# Side-chain swaps in a minibinder against GcvH

The target was GcvH from a Syntrophomonadaceae bacterium, the carrier protein of the glycine cleavage system. The modelled site consisted mainly of strands and a short loop, with a helical stretch near the C-terminus also taking part.

Target sequence: MSNKNYEFPSDLLYNRQNYWLKKTEGRVRVGLSDYGQNTVGDVLYLELGQEGQKLQQGEEFGSIEAGKWVGTLQAPIRGRIAAVHDELSGKPAAINNSPYQSGWLYEMDNVDESQLKGMMDVNEYRAWVQEQIKLEEQECQYNG

Starting minibinder, 64 residues: SRLEIKREIERLLERYHRVRAEFMQQIEEAEGSDPERAARLQAEFQEFKRAHIRRYGRLEALLQ

Structure prediction before any mutation:
């Protein structure tokens, strides 16, 4: 059967931790990509940081508990949490069902835009995801 | 081997979700009658979760 048709909005930036980033007026909105949400499985519980919290790149600020993965969330960029998606904790499945709309995680301000130059555009990210899927299929085939 | 590590990861996740469900049931029962016990159980769950994440991370590292 064909691979899943993951969505890759063209107006976003991405990284290899499967975050998407969207520049908005004075802020950067952050969420988990469609491929990312599929990789972790059904999200059951979510902890996020708090408004006003300052984060360094790679700093742990939250956690996801999902069917295929339990782990911590590390900040993709340095900045300050300007808003947390409060309703998401009560409806964590929005991460799975609508990763680019109602599934957004948090917004940052005080972001030095030079950090965004290290992110992937949609073409780079899609290619990287296709390579990950290929590697996963090869492992299943040989380990089967 | 990679297969053995992947099987261990699967067992670890299965255990995590089972133990988590046990914690949440006990916390829910305690919230109705004993909020101090509920708080203790929540703290114990957080310790369990951190331990799981550490062990999961060690297993992941062996795959790379």
């Amino acid at each position: 059967m064909s691979n899943k048709n993951y969505e890759f909005p063209s107006d976003l930036l991405y990284n290899r931790q499967n975050y998407w980033l969207k520049k908005t007026e004075g802020r950067v909105r952050v969420g988990l990509s469609d491929y990312g949400q599929n990789t972790v499985g059904d999200v059951l519980y979510l902890e996020l940081g708090q408004e006003g919290q300052k984060l360094q790149q790679g700093e742990e600020f939250g956690s996801i508990e999902a069917g295929k993965w339990v782990g911590t969330l590390q900040a993709p960029i340095r900045g300050r949490i300007a808003a947390v998606h409060d309703e998401l904790s009560g409806k964590p499945a929005a991460i799975n069902n609508s990763p680019y709309q109602s599934g957004w995680l948090y917004e940052m301000d005080n972001v030095d835009e030079s950090q965004l130059k290290g992110m992937m555009d949609v073409n780079e990210y899609r290619a990287w995801v296709q390579e990950q899927i290929k590697l996963e299929e090869q492992e299943c085939q040989y380990n089967g | 081997s990679r297969l053995e590590i992947k099987r261990e990861i699967e067992r670890l996740l299965e255990r995590y979700h089972r133990v988590r469900a046990e914690f949440m049931q006990q916390i829910e029962e305690a919230e109705g009658s004993d909020p101090e016990r509920a708080a203790r159980l929540q703290a114990e769950f957080q310790e369990f979760k951190r331990a799981h994440i550490r062990r999961y991370g060690r297993l992941e590292a062996l795959l790379q």

On the target, the strands supplied Leu44, Tyr45, Ser63, Glu65, Ala66 and Trp69 through Thr72, the loop supplied Gly67 and Lys68, and the helical stretch supplied Glu139 and Asn143. The binder faced this mixed polar and nonpolar surface with two helices.

Each round made one or more swaps in the parent sequence, meaning the best design up to that point. All structures were computed rather than measured, and every effect on binding reflects a structure prediction model's assessment of the interface.

## Round 1: Ile9→Lys

Swapping Ile9 for lysine in the binder's first helix was predicted to be helpful, and the change was carried forward. Neither side chain had a lasting contact with the target, although binder Glu60 gained a hydrogen bond to target Trp69. Lysine generally tolerates solvent better than isoleucine, but the contacts at position 9 did not explain the gain.

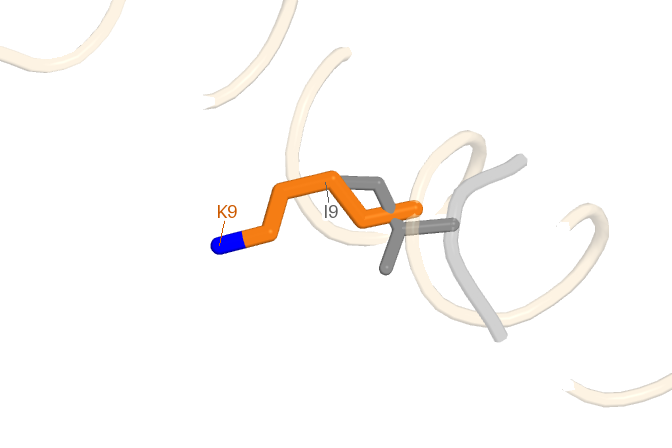
Ile9→Lys is shown with the old side chain in gray and the new one in orange; target residues, blue in close-ups, are too distant to appear here. The close-ups each come from a single predicted structure, whose polar contacts are dashed; some don't hold up in repeat predictions, and the text doesn't count them.

## Round 2: Tyr16→Met

Predicted binding was weaker with Tyr16→Met in the first helix, so the parent sequence stood. The tyrosine had lain against target Glu65 and Val70 and hydrogen-bonded to Glu65, whereas methionine kept only the Glu65 packing. Binder Leu13 and His17 picked up contacts, but Lys49 lost its salt bridge to target Glu65 and His52 lost touch with target Val70. A flexible chain may have supported this patch less well than a flat, rigid ring.

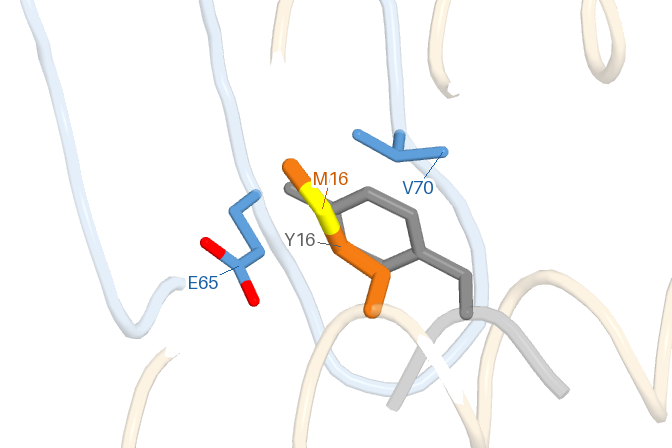
Tyr16→Met is shown with target Glu65 and Val70.

## Round 3: Tyr16→Phe and Tyr56→Asp

Together, Tyr16→Phe and Tyr56→Asp gave stronger predicted binding, and both entered the parent sequence. Phenylalanine preserved the ring's packing against target Glu65 and Val70 while giving up the hydrogen bond. On the second helix, Tyr56 had rested on target Trp69, but aspartate found no consistent partner, and binder Glu60 also lost its bond to Trp69. Those contacts appeared dispensable, though this round alone could not assign the gain to either swap.

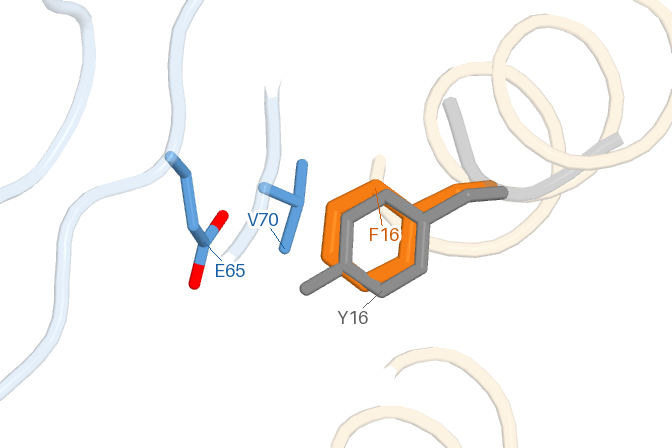
Tyr16→Phe appears beside target Glu65 and Val70.

## Round 4: Gln46→Asn and Lys49→His

The second-helix pair Gln46→Asn and Lys49→His was predicted to be very harmful and was dropped. Gln46 had only grazed target Glu47, and asparagine made no regular contact. Lys49 had hydrogen-bonded to target Ser63 and formed a salt bridge with Glu65. Histidine lay against Glu65 and Val70 but made neither polar interaction. Replacing a long, positive side chain with a shorter, mostly neutral one was a plausible cause, although the swaps were not tested separately.

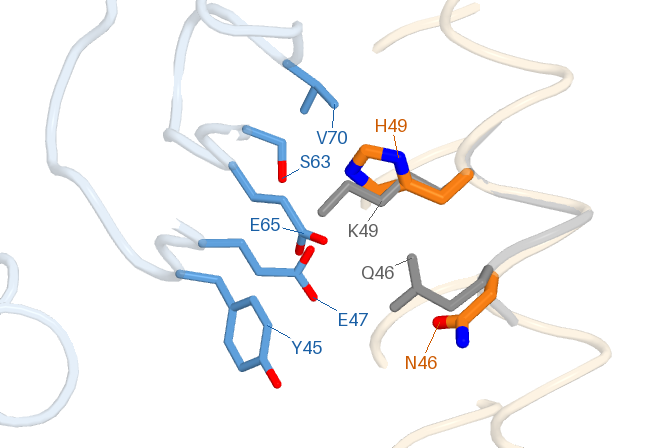
Lys49→His and Gln46→Asn are shown with target Tyr45, Glu47, Ser63, Glu65 and Val70.

## Round 5: Arg20→Asn

With Arg20→Asn in the first helix, predicted binding was much weaker, and arginine stayed. It had packed against target Tyr45 and Glu65 and formed a salt bridge with the latter. The variant could not be placed reliably on the target, so its contacts were unknown. Asparagine probably lacked the reach and charge to stand in for arginine.

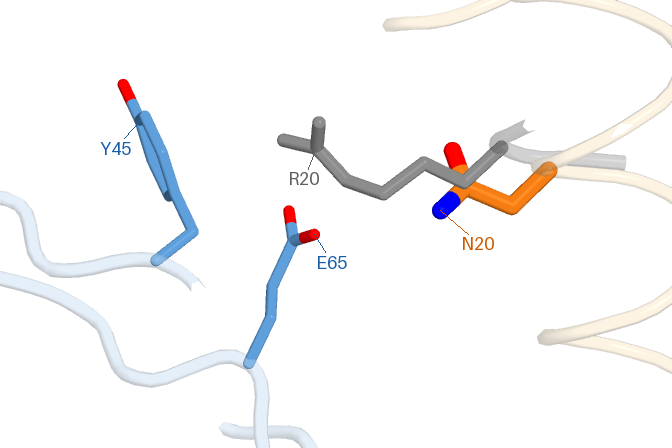
Arg20→Asn is drawn with target Tyr45 and Glu65.

## Round 6: His52→Tyr

His52→Tyr, on the second helix, was predicted to be helpful and joined the parent sequence. Both rings sat against target Val70, so the contact changes lay elsewhere. Binder His17 gained a hydrogen bond to the backbone of target Gly67, and binder Phe45 met target Glu65. Binder Arg20 shifted its packing from target Tyr45 and Glu65 to Leu44, while binder Leu13 left target Trp69. The larger ring may have subtly reseated the helices.

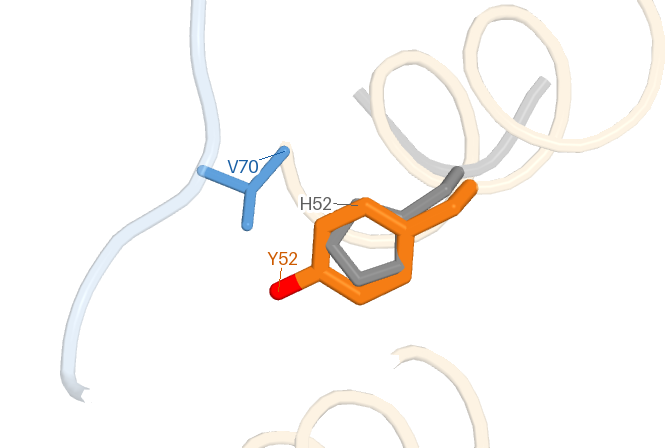
His52→Tyr is shown next to target Val70.

## Round 7: His17→Gln

Predicted binding became much weaker with His17→Gln in the first helix, and the swap was discarded. Histidine had hydrogen-bonded to the target backbone at Ala66 and Gly67, while glutamine retained only the Ala66 bond. A rigid ring may have presented its polar atoms more precisely than a flexible amide, but the contacts did not fully explain so large a loss.

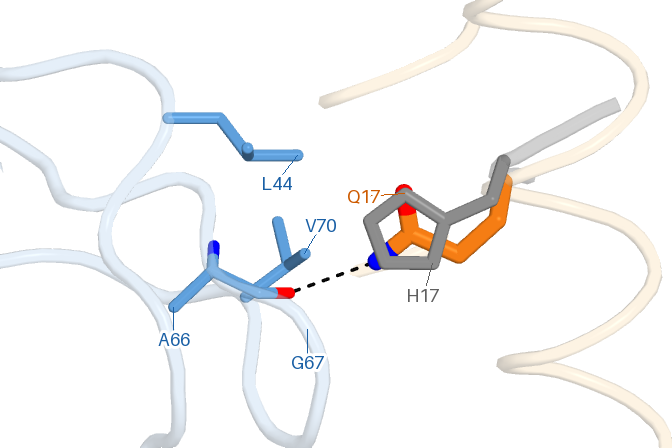
His17→Gln appears among target Leu44, Ala66, Gly67 and Val70.

## Round 8: Phe16→Tyr

The reversal Phe16→Tyr was predicted to be very harmful, so phenylalanine remained. Tyrosine recovered its hydrogen bond to target Glu65 and still packed against Glu65 and Val70. However, binder Arg20 lost contact with target Leu44, as did binder Phe45 with Glu65. Accommodating the hydroxyl may have disturbed its neighbors. This round isolated the preference for phenylalanine in this background, and showed that an added hydrogen bond need not improve a design.

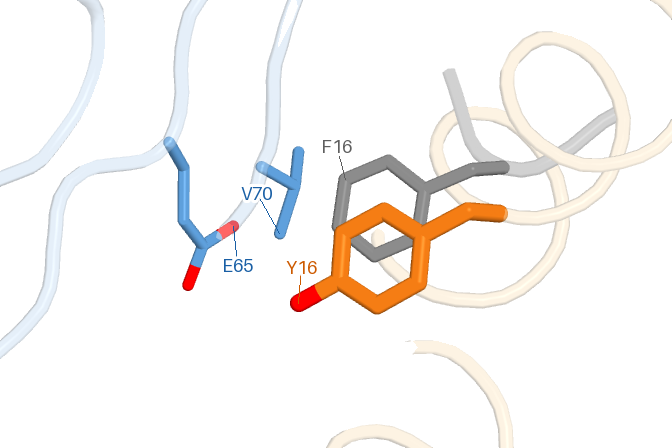
Phe16→Tyr is shown with target Glu65 and Val70.

## Round 9: Phe16→Glu

Phe16→Glu made predicted binding much weaker and was rejected. Phenylalanine had covered target Glu65 and Val70, whereas the variant yielded no trustworthy bound arrangement. Glutamate would have removed that nonpolar cover and put a negative charge beside the target's own, a likely source of repulsion.

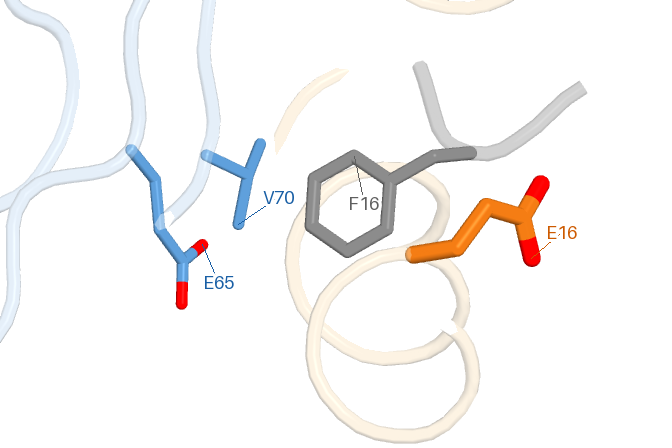
Phe16→Glu is drawn alongside target Glu65 and Val70.

## Round 10: Ile53→Ala

Trimming the second helix with Ile53→Ala was predicted to be very harmful, and isoleucine was retained. It had rested on target Gly71, a contact alanine did not maintain. Binder Lys49 also lost its hydrogen bond to target Ser63, although binder Leu13 reached target Val70. Because glycine has no side chain, close packing there probably depended on bulk supplied by the binder.

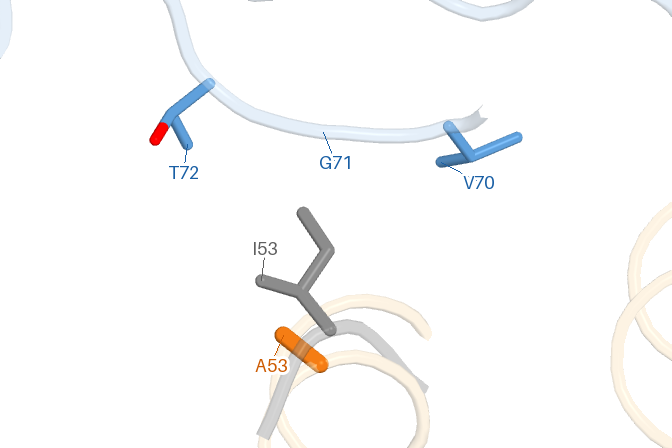
Ile53→Ala is shown with target Val70, Gly71 and Thr72.

## Round 11: His17→Trp

Predicted binding was weaker after His17→Trp, which was not kept. Tryptophan traded the backbone hydrogen bonds at target Ala66 and Gly67 for packing across Leu44, Glu65, Ala66 and Val70. Binder Arg20 moved its packing from target Leu44 to Glu65. Broader contact apparently could not replace histidine's particular fit.

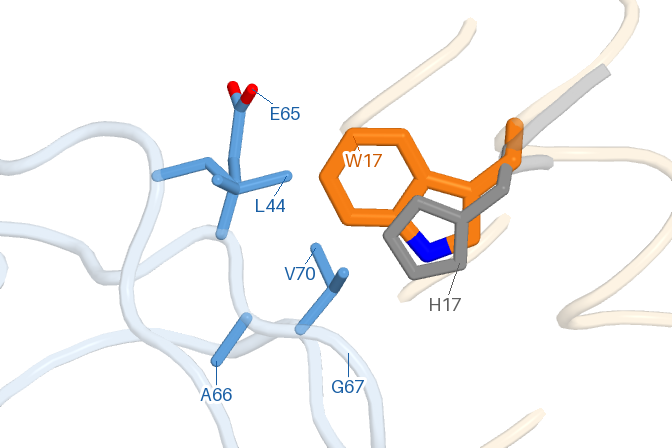
His17→Trp appears with target Leu44, Glu65, Ala66, Gly67 and Val70.

## Round 12: Arg20→Lys

Arg20→Lys was predicted to be very harmful, leaving the parent sequence unchanged. Lysine preserved the salt bridge to target Glu65 but lost arginine's packing against Leu44. The bond from binder His17 to target Gly67 disappeared, along with the contact between binder Phe45 and target Glu65. Charge alone therefore seemed insufficient, and arginine's longer reach and flat guanidinium group may have helped organize the surrounding interface.

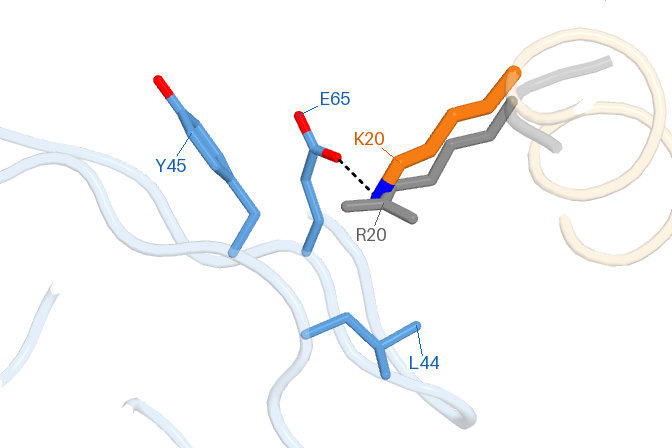
Arg20→Lys is shown beside target Leu44, Tyr45 and Glu65.

## Round 13: Phe45→Leu

The second-helix swap Phe45→Leu gave weaker predicted binding and was set aside. Phenylalanine had leaned on target Glu65, while leucine had no persistent target contact. Binder Arg20 slid from target Leu44 to Tyr45, and binder Leu13 gained contact with target Val70. Leucine, though also hydrophobic, was probably too small to fill the ring's place.

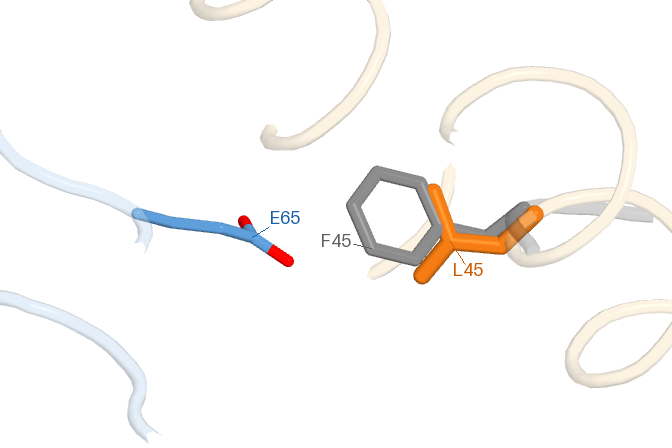
Phe45→Leu is drawn with target Glu65.

## Round 14: His17→Leu

His17→Leu was predicted to be harmful, so histidine stayed. Leucine touched target Gly67, but its side chain could not hydrogen-bond to the backbone, and new packing between binder Leu13 and target Val70 did not compensate. Glutamine had kept a backbone bond yet suffered a larger loss, which suggested that histidine's shape mattered together with its polarity.

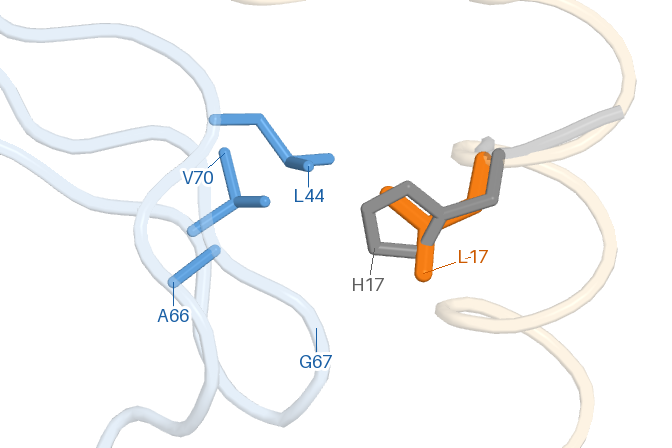
His17→Leu is shown among target Leu44, Ala66, Gly67 and Val70.

## Round 15: Arg20→Asn

Arg20→Asn, now made in a parent sequence carrying Tyr52, again left predicted binding much weaker and was dropped. Arginine had packed against target Leu44 and paired with Glu65, while the variant's position on the target was uncertain. The apparent need for arginine thus held both before and after the swap at position 52.

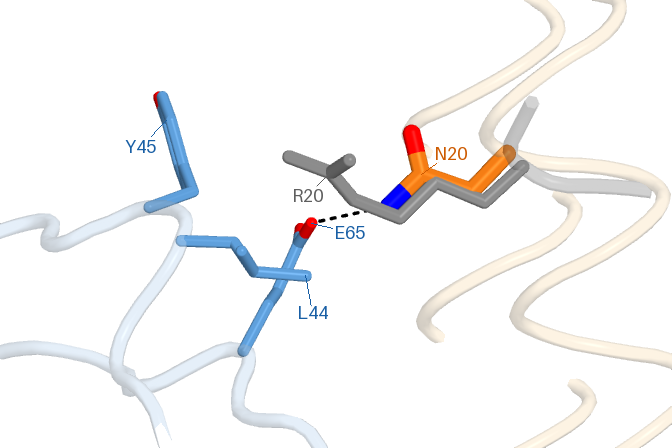
Arg20→Asn appears with target Leu44, Tyr45 and Glu65.

## Round 16: Leu3→Phe and Arg20→Glu

Combining Leu3→Phe and Arg20→Glu in the first helix was predicted to be very harmful, and neither was adopted. Leu3 had touched target Asn143, and Arg20 had engaged target Leu44 and Glu65. No dependable complex emerged for the variant. Reversing the charge beside Glu65 was the likelier culprit, given the other swaps at position 20, but the effect of Phe3 was not isolated.

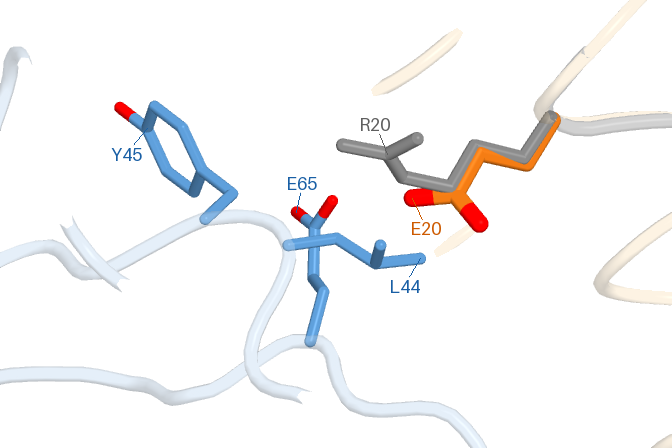
Arg20→Glu is shown with target Leu44, Tyr45 and Glu65, with the variant overlaid on the parent sequence's pose.

## Round 17: Arg50→Ala and Asp56→Asn

Predicted binding was weaker with Arg50→Ala and Asp56→Asn in the second helix, and the pair was not kept. Neither original residue held a stable target contact, nor did Ala50, and Asn56 merely brushed target Val70. Elsewhere, binder His17, Arg20 and Phe45 lost their respective contacts with target Gly67, Leu44 and Glu65, while Leu13 and Arg20 gained other packing. The effect seemed indirect and could not be assigned to either swap.

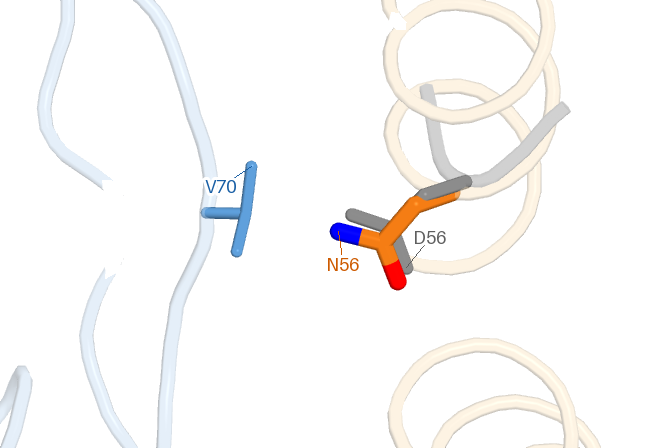
Asp56→Asn is shown near target Val70.

## The resulting design

The best design came from round 6 and carried Ile9→Lys, Tyr16→Phe, His52→Tyr and Tyr56→Asp. Its predicted binding was much stronger than that of the starting design, and its interface was modelled with confidence.

Final sequence: SRLEIKREKERLLERFHRVRAEFMQQIEEAEGSDPERAARLQAEFQEFKRAYIRRDGRLEALLQ

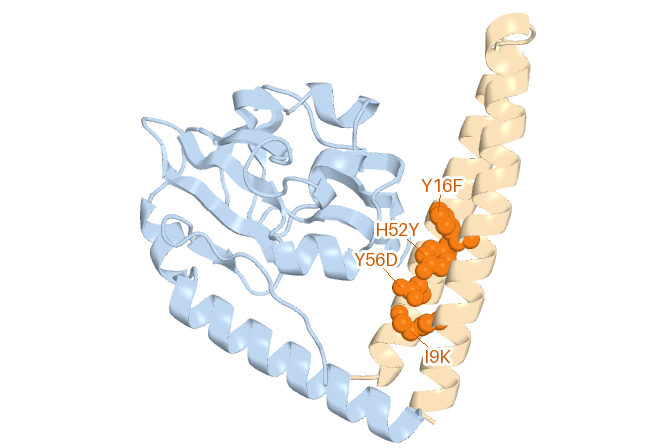
The whole final complex is shown with the target in pale blue, the binder in pale orange and the side chains that differ from the start as orange spheres.

## What this target wants from a binder

The predictions favored a binder that surrounded target Glu65 with both positive charge and aromatic packing. Binder Arg20 and Lys49 supplied the salt bridges, with Arg20 also resting on target Leu44 and Lys49 bonding to target Ser63. Phenylalanine was the preferred residue among those tried at binder positions 16 and 45.

Along the neighboring loop and strand, the predictions favored histidine at position 17 for the backbone of target Ala66 and Gly67, tyrosine at 52 against Val70, and the bulk of isoleucine at 53 over Gly71. Binder Arg2 and Lys6 paired with target Glu139, and binder Leu3 touched target Asn143, but their individual importance was untested.

The predictions argued against acidic residues at positions 16 and 20, a hydroxyl on the ring at 16, smaller side chains at 45 and 53, and every replacement tried at 17 and 20. Even conservative swaps fared poorly around Glu65, where the predicted preference seemed to depend on precise shape as well as charge and hydrogen bonding.